Editing a minibinder against ribonuclease VapC

Target, ribonuclease VapC from a Verrucomicrobiota bacterium: MFLIDTNVFSELAKPEPNHGVVRWLADHENGIFISSITIAEIQSGIARLVPSRRRETLQSFLNTLRENYSGSIIPFAESDAIAWGFLDAQLHQKGRKIPARDSLLAATALARNLAIVTRNEKDFAPTEVKIVNPWKAPDR

Starting binder, 68 residues: MPDLTPEERAAFEKVEDRLRRDGVDLSKIDPERRARARRKVLAMFRAGEVDDDTFFQVYFIQLMRRPQ

Co-folded model of the target and the binder:
Amino acid sequence: MFLIDTNVFSELAKPEPNHGVVRWLADHENGIFISSITIAEIQSGIARLVPSRRRETLQSFLNTLRENYSGSIIPFAESDAIAWGFLDAQLHQKGRKIPARDSLLAATALARNLAIVTRNEKDFAPTEVKIVNPWKAPDR
Amino acid sequence: MPDLTPEERAAFEKVEDRLRRDGVDLSKIDPERRARARRKVLAMFRAGEVDDDTFFQVYFIQLMRRPQ
């Protein structure tokens, strides 16, 4: 089961999304989960845009995403917060630092035994989370 | 069922051709789920809620299997 990082959905919102990303999502449609933190990041990115037709259509994209995945959006619950505390201490002991938003996503994935789907493998490498990069998925 | 304009028909053909080029096998998608996705994106397009730039993205999301 998979927890989808923001950059996957940002790719999907592009005029010509990477075809490996599109194919990967289609091939794994039954196991996709989305963190509420990811929803927040996407909403923030849209809200920062200048009022425009593009902003309106991206909002429609996010609303469709939320509706379609309403049963698979994971809140950041207390158990995820506890997992984050352990992860943060482990990273501190290793002298490693990752972006705060990525650490929240990694904690959720670790607490719930999910693999993170992301382009940005380096940000998650110091964690022990399983990573899938659909930009590097082999052609079949 | 749908009375598509030529432009609307072309938009669906273009998007489904793109999906096939991406390696998405449309014949493996539940026909009712595909029909529902087509109706939903068409209604949104006619209402001005999506445009040519977001038609693919919204249609693709609607094609994805909904969790129960």

The binder lays helix 3 across a largely helical site, a nonpolar patch that includes target Leu12, Val22, Leu25, Phe61 and Leu65. Binder helix 1 meets one edge at target His19, and binder Arg33, in helix 2, forms a salt bridge with target Glu29. All structures and binding outcomes here come from prediction, and none is measured. Every edit is to the binder and is made on the incumbent, the best design so far.

Trial 1 is Leu19Met, in helix 1, where the leucine grazes target Val22. With this edit, the incumbent is predicted to be matched as a binder, so it stays. Met19 finds no lasting contact, which suggests that this exchange of nonpolar side chains lies too far out to matter.

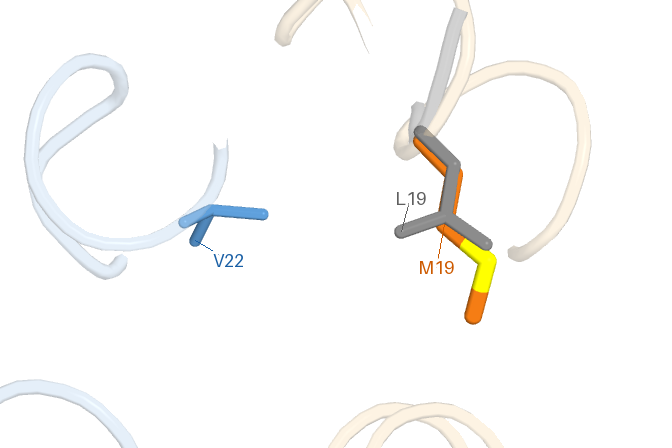
Leu19Met beside target Val22, with the old side chain gray, the new one orange and the target blue. Only one of the repeated predictions is pictured each time, with dashes for its possible hydrogen bonds; the discussion ignores those that don't recur across predictions.

Trial 2 is Lys40Tyr, in helix 2, where the lysine only brushes target Glu67. Following the edit, the binder is predicted to bind far more weakly, and Lys40 stays. The variant cannot be placed reliably on the target, and the lysine's faint contact does not explain so large a loss.

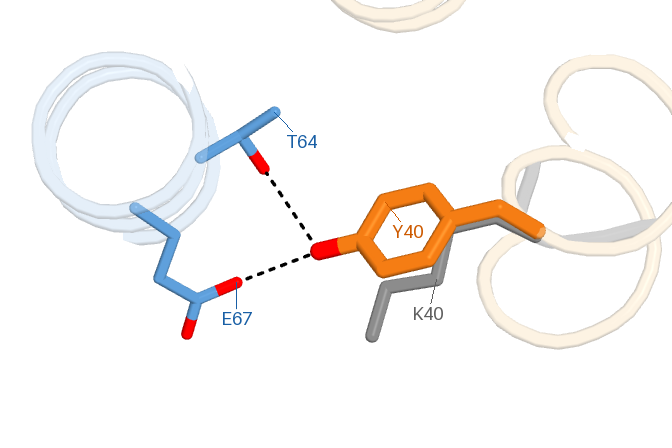
Lys40Tyr, with target Thr64 and Glu67.

Trial 3 is Gln57Arg, in helix 3. The glutamine hydrogen-bonds to the backbone of target Leu12 and Lys14 and rests against target Ala13 and Phe61. Under this edit, predicted binding is far worse, and the incumbent stands. There is no dependable pose to inspect, but a long, charged side chain probably fits poorly against this mostly nonpolar surface.

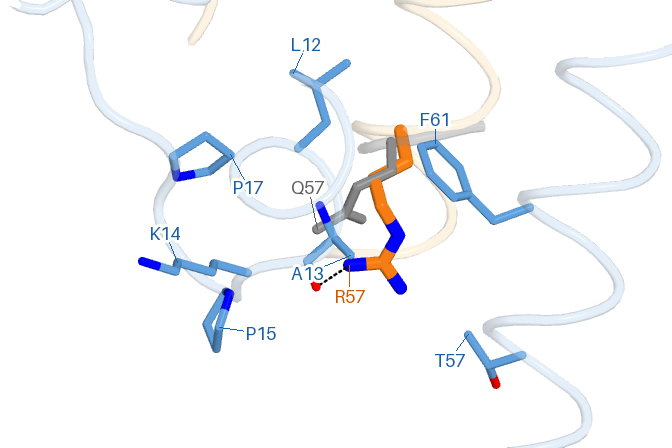
Gln57Arg, with target Leu12, Ala13, Lys14 and Phe61 among the residues drawn.

Trial 4 is Gln57Pro, replacing the same glutamine and its hydrogen bonds to the target backbone. Against the incumbent, the prediction is far better, and Pro57 is carried forward. The proline sits against target Leu12 and Phe61. Elsewhere, binder Asp53 gains a salt bridge with target Arg54 and binder Asp51 a hydrogen bond to target Thr57, while contacts near the binder's tail rearrange. A compact nonpolar ring seems to suit this spot, and its place early in helix 3 may limit proline's usual cost to a helix.

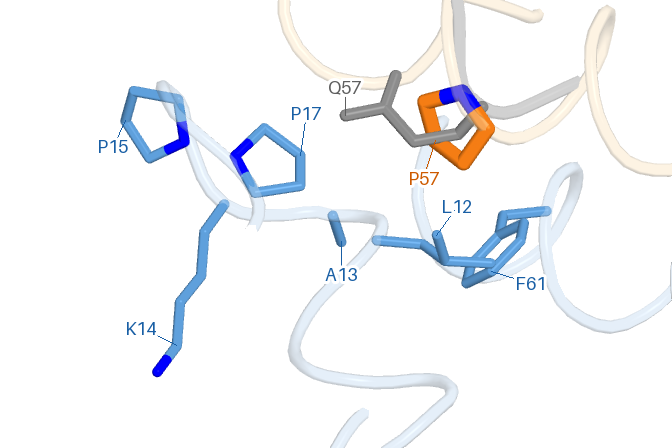
Gln57Pro, with target residues including Leu12, Ala13, Lys14 and Phe61.

Trial 5 is Asp22Ala, in helix 1. The aspartate hydrogen-bonds to target His19 and lies against both it and target Val22. Given this edit, binding is expected to improve, and Ala22 joins the incumbent. Alanine keeps both neighbours without that hydrogen bond, while binder Thr54 now reaches target Phe61 and binder Pro57 reaches target Ala13. The likely benefit is that a carboxylate no longer has to shed water beside a valine.

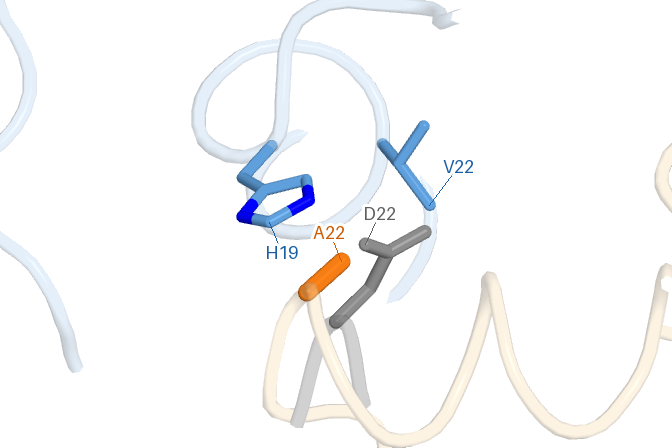
Asp22Ala, with target His19 and Val22.

Trial 6 combines Met44Asn, Thr54Tyr, Arg65Ser and Gln68Met. In helix 2, Met44 skims target Ser60 and Thr64; in helix 3, Thr54 rests on target Thr57 and Phe61. In the tail, Arg65 hydrogen-bonds to target Asn68 and Ser72, and Gln68 pairs its backbone with that of target Glu67. If these edits go ahead, the incumbent is predicted to be the better binder, so none is kept. Tyr54 spreads onto target Ala13, Arg54 and Leu58, but Ser65 loses target Ser72, Met68 has no stable partner and Asn44 stays marginal. Losses in the tail may outweigh the added packing, though no edit is isolated.

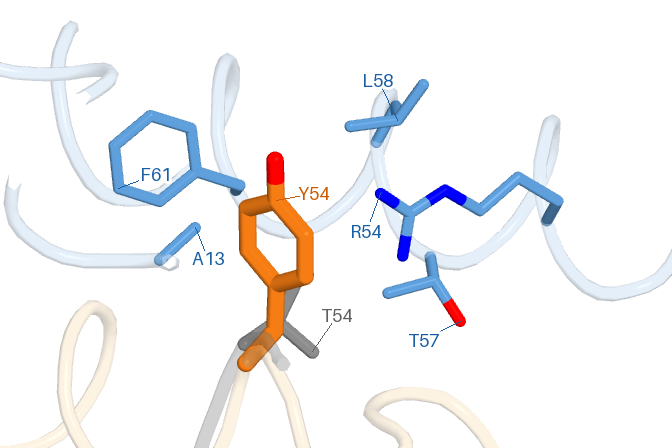
Thr54Tyr, with target Ala13, Arg54, Thr57, Leu58 and Phe61.

Trial 7 is Pro57Val, where the proline touches target Leu12, Ala13 and Phe61. Following the edit, the binder is modelled as binding more weakly, and Pro57 stays. Valine has the same neighbours, but binder Thr54 leaves target Phe61 and binder Arg65 loses its bond to the backbone of target Asn68. Proline's shape or backbone restraint may therefore matter beyond its nonpolar character.

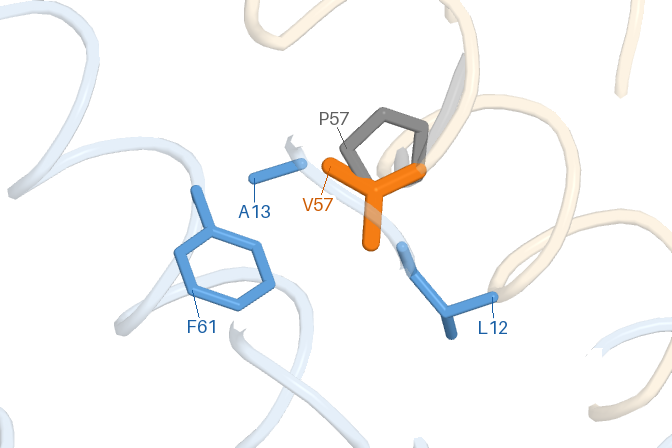
Pro57Val, with target Leu12, Ala13 and Phe61.

Trial 8 combines Ala22Ser, Glu49Asp, Asp51Ser and Arg65Leu. Ala22 lies against target His19 and Val22. In the loop before helix 3, the Glu49 backbone hydrogen-bonds to target Ser60, and Asp51 to target Thr57; in the tail, Arg65 bonds to target Asn68 and Ser72. Under these edits, computed binding is worse, and all are dropped. Ser22 adds a hydrogen bond to target His19 and Asp49 keeps the backbone bond, but Ser51 hardly reaches target Thr57 and Leu65 retains only packing with target Tyr69. The lost polar contacts are a plausible cause, although the edits cannot be separated.

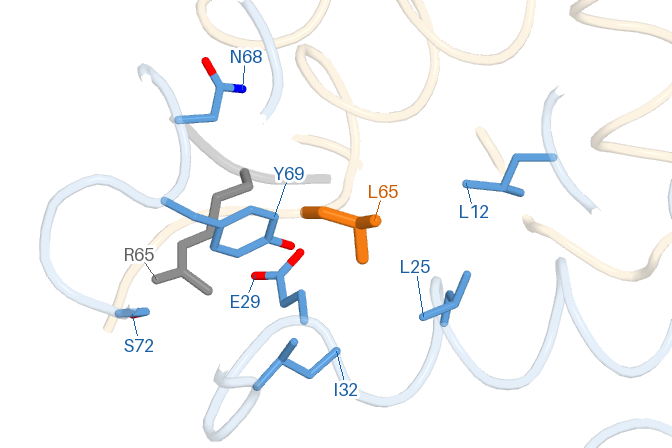
Arg65Leu, with target residues including Glu29, Asn68, Tyr69 and Ser72.

Trial 9 is Gln62Leu, in helix 3, where the glutamine leans on target Thr64. Set against the incumbent, the variant is predicted to be about equivalent, and Gln62 stays. Leucine leans on the same threonine while contacts elsewhere come and go, so this contact apparently does not need the amide.

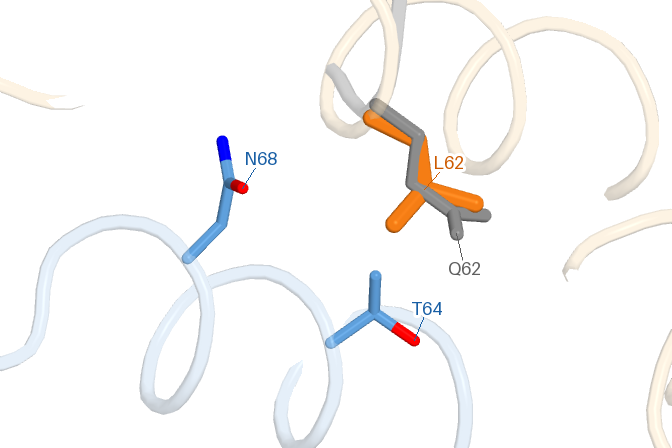
Gln62Leu, with target Thr64 and Asn68.

Trial 10 combines Arg18Val, Lys40Leu, Pro67Phe and Gln68Phe. In helix 1, Arg18 bonds to the backbone of target Pro15 and rests on target Pro17. Lys40 now has a salt bridge with target Glu67, a residue that binder Pro67 grazes and binder Gln68 meets backbone to backbone. Given these edits, expected binding is greatly diminished, and the incumbent stands. Val18 only brushes target Glu16 and Phe68 target Asn30, while Leu40 and Phe67 hold no contact. Binder Arg33 also loses its salt bridge with target Glu29. The set seems to remove polar links without supplying packing in return.

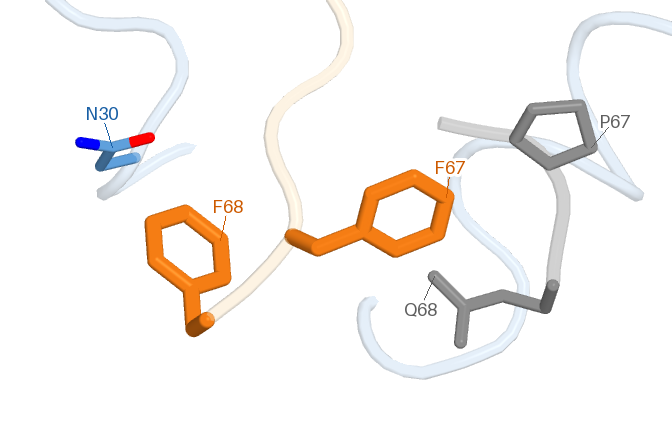
Gln68Phe and Pro67Phe, with target Asn30 and the old binder laid onto the new pose.

Trial 11 combines Arg18Phe, Glu49Arg, Phe56Leu and Ile61Thr. Arg18 meets target Pro15 and Pro17, and the Glu49 backbone bonds to target Ser60. In helix 3, Phe56 touches target Leu12, Pro17 and Val22, and Ile61 touches target Phe61, Leu65 and Asn68. If these edits go ahead, the incumbent is predicted to be outperformed, so all four are carried forward.

Phe18 lies across target Glu16, Pro17, His19 and Val22, while Leu56 keeps only target Pro17. Arg49 preserves the backbone bond, Thr61 trades target Phe61 for target Thr64, and binder Met64 settles against target Leu25 and Glu29. The new ring may cover surface that the smaller Leu56 vacates, but the gain belongs to the set as a whole.

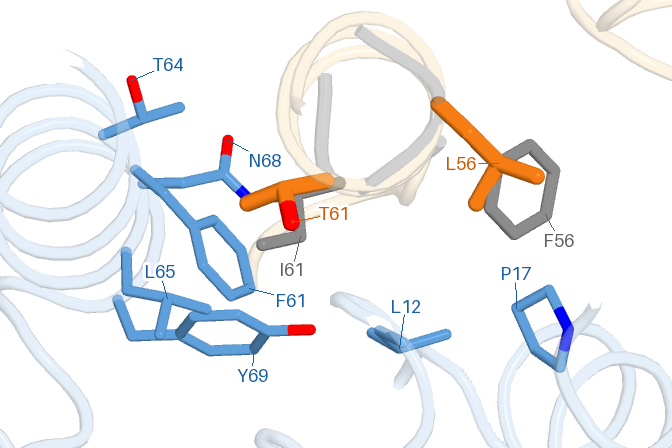
Ile61Thr and Phe56Leu, with target residues including Leu12, Pro17, Phe61, Thr64, Leu65 and Asn68.

Trial 12 is Met44Gln, where the methionine lightly touches target Ser60 and Thr64. Following the edit, the binder is predicted to bind about as strongly as before, and Met44 stays. Glutamine touches the same residues just as lightly, and binder Val58 picks up target Thr64. The position looks peripheral.

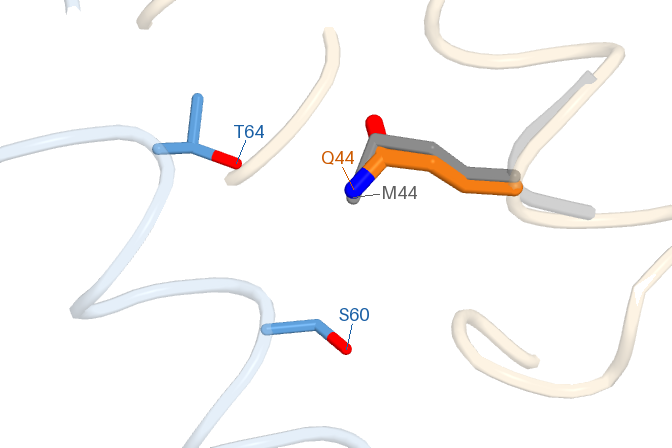
Met44Gln, with target Ser60 and Thr64.

Trial 13 is Phe45Tyr, in helix 2, where the ring has no persistent contact with the target. Under this edit, modelled binding is essentially unaffected, and Phe45 stays. Tyrosine finds no partner either, so its hydroxyl presumably adds nothing to the interface.

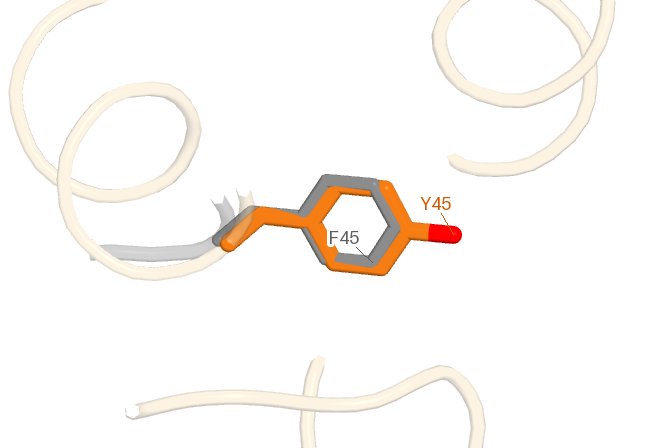
Phe45Tyr, with no target residue near enough to draw.

Trial 14 is Arg66Pro, in the tail. The arginine hydrogen-bonds to the backbone of target Glu67 and rests on target Asn68. Compared with the incumbent, the prediction is about level, and Arg66 stays. Proline only skims target Asn68. Binder Gln62 and Arg65 gain hydrogen bonds to that asparagine as binder Thr61 loses its own, and binder Met64 leaves target Leu25 and Glu29. The tail appears able to compensate by rearranging.

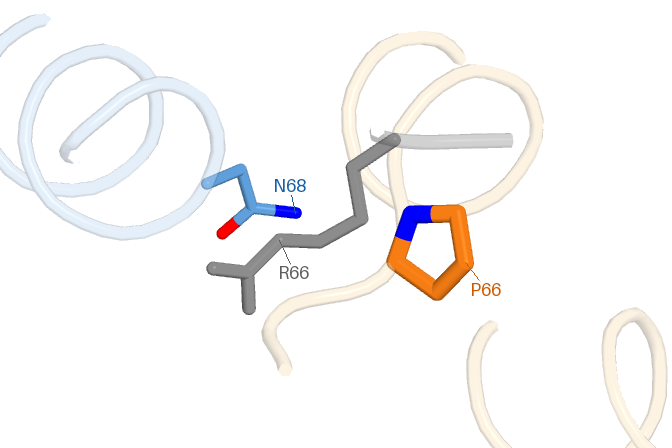
Arg66Pro, with target Asn68 and the old binder laid onto the new pose.

Trial 15 is Glu7Arg, early in helix 1, where the glutamate has no regular partner on the target. Given this edit, expected binding is much the same, and Glu7 stays. Arginine has no partner either, so the charge reversal is probably too remote to matter.

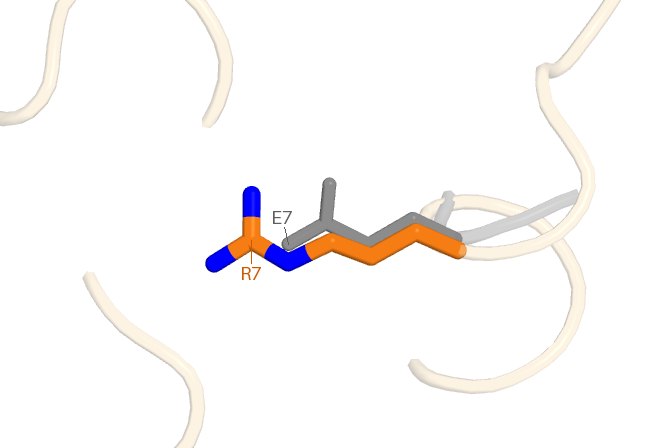
Glu7Arg, with no target residue near enough to draw.

Trial 16 is Leu56Tyr, where the leucine rests on target Pro17. If the edit goes ahead, the incumbent is predicted to be much the better binder, and Leu56 stays. Tyrosine reaches target Leu12 as well, and binder Asp51 and Asp53 regain polar contacts. However, binder Phe60 loses target Ala26, and binder Met64 loses target Leu25 and Glu29. The larger, hydroxyl-bearing ring may tilt helix 3 away from that side of the site.

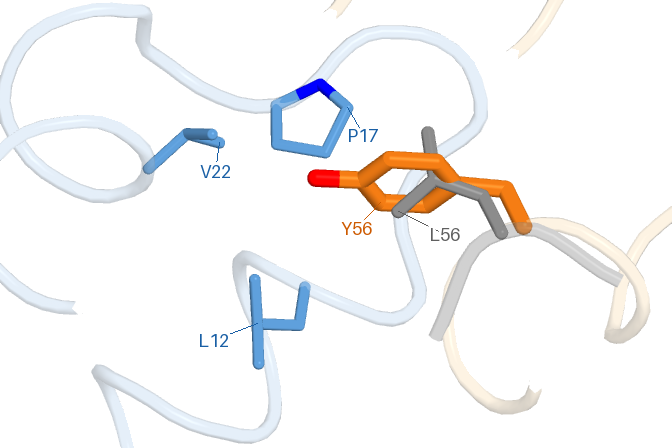
Leu56Tyr, with target Leu12, Pro17 and Val22.

Trial 17 is Phe18His, where the phenyl ring covers target Glu16, Pro17, His19 and Val22. Following the edit, the binder is predicted to bind more weakly, and Phe18 stays. Histidine hydrogen-bonds to target Glu16 and the backbone of target Pro17, but no longer reaches target Val22. Nonpolar coverage seems to be worth more here than the new bonds.

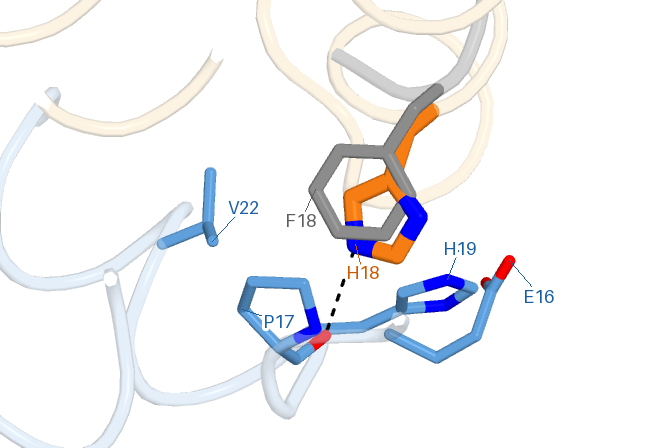
Phe18His, with target Glu16, Pro17, His19 and Val22.

Trial 18 is Phe18Leu, replacing the same ring over the same target patch. Under this edit, computed binding is far worse, and the incumbent stands. Leucine touches only target Pro17. Since histidine keeps more of the patch and costs less, a broad, flat ring probably matters more than hydrophobicity alone.

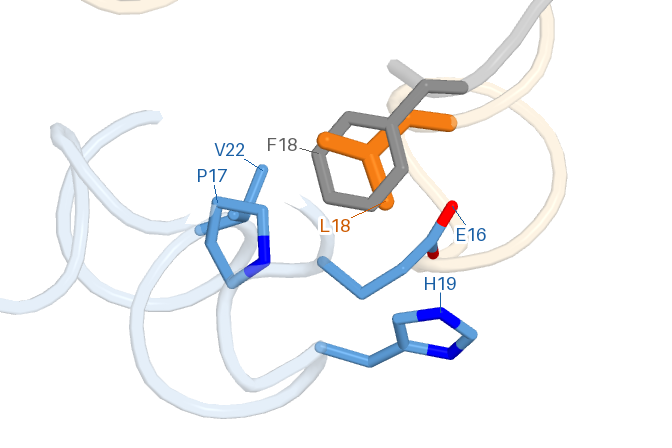
Phe18Leu, with target Glu16, Pro17, His19 and Val22.

Trial 19 combines Ala22Thr, Val50Tyr, Asp51Thr and Leu63Asn. Ala22 sits against target His19 and Val22, with its backbone bonded to target Arg23. In the loop, Val50 grazes target Arg53, Thr57 and Ser60, and Asp51 rests on target Thr57; in helix 3, Leu63 brushes target Glu29. Against the incumbent, the prediction is far worse, and none is kept. No trustworthy pose emerges, so contacts cannot show which edit is responsible.

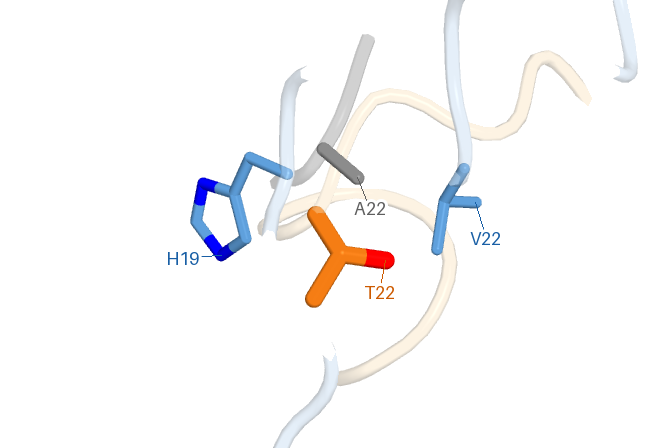
Ala22Thr, with target His19 and Val22 and the variant laid onto the earlier design's pose.

The best design overall comes from trial 11 and is predicted to bind far better than the start. It carries Arg18Phe, Asp22Ala, Glu49Arg, Phe56Leu, Gln57Pro and Ile61Thr, and its interface is modelled with confidence.

Final binder: MPDLTPEERAAFEKVEDFLRRAGVDLSKIDPERRARARRKVLAMFRAGRVDDDTFLPVYFTQLMRRPQ

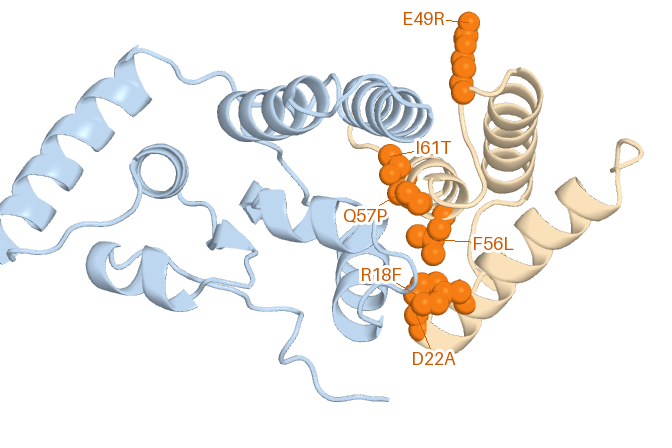
The whole final complex, with the target pale blue, the binder pale orange and side chains that differ from the start as orange spheres.

The predictions favor a binder whose helix 3 fits closely onto the target's nonpolar patch. Binder position 57 does best with proline against target Leu12 and Phe61; valine is worse, and glutamine and arginine far worse. Binder Phe60, never edited, spans target Leu12, Val22, Leu25 and Ala26, while binder Thr61 meets target Thr64, Leu65 and Asn68. On helix 1, the predictions favor a nonpolar aromatic ring at position 18, over target Glu16, Pro17, His19 and Val22, and a small, uncharged alanine at position 22. With that ring present, binder position 56 does far better with leucine than with tyrosine.

Around the edge, the predictions favor keeping binder Lys40 and, less certainly because the evidence comes from combined edits, binder Asp51 and Arg65. The single edits at binder positions 7, 19, 44, 45, 62 and 66 make little predicted difference. The changes to avoid are a long polar side chain at binder position 57, tyrosine at 40 or 56, loss of the phenyl ring at 18, and wholesale replacement of polar edge residues with nonpolar ones.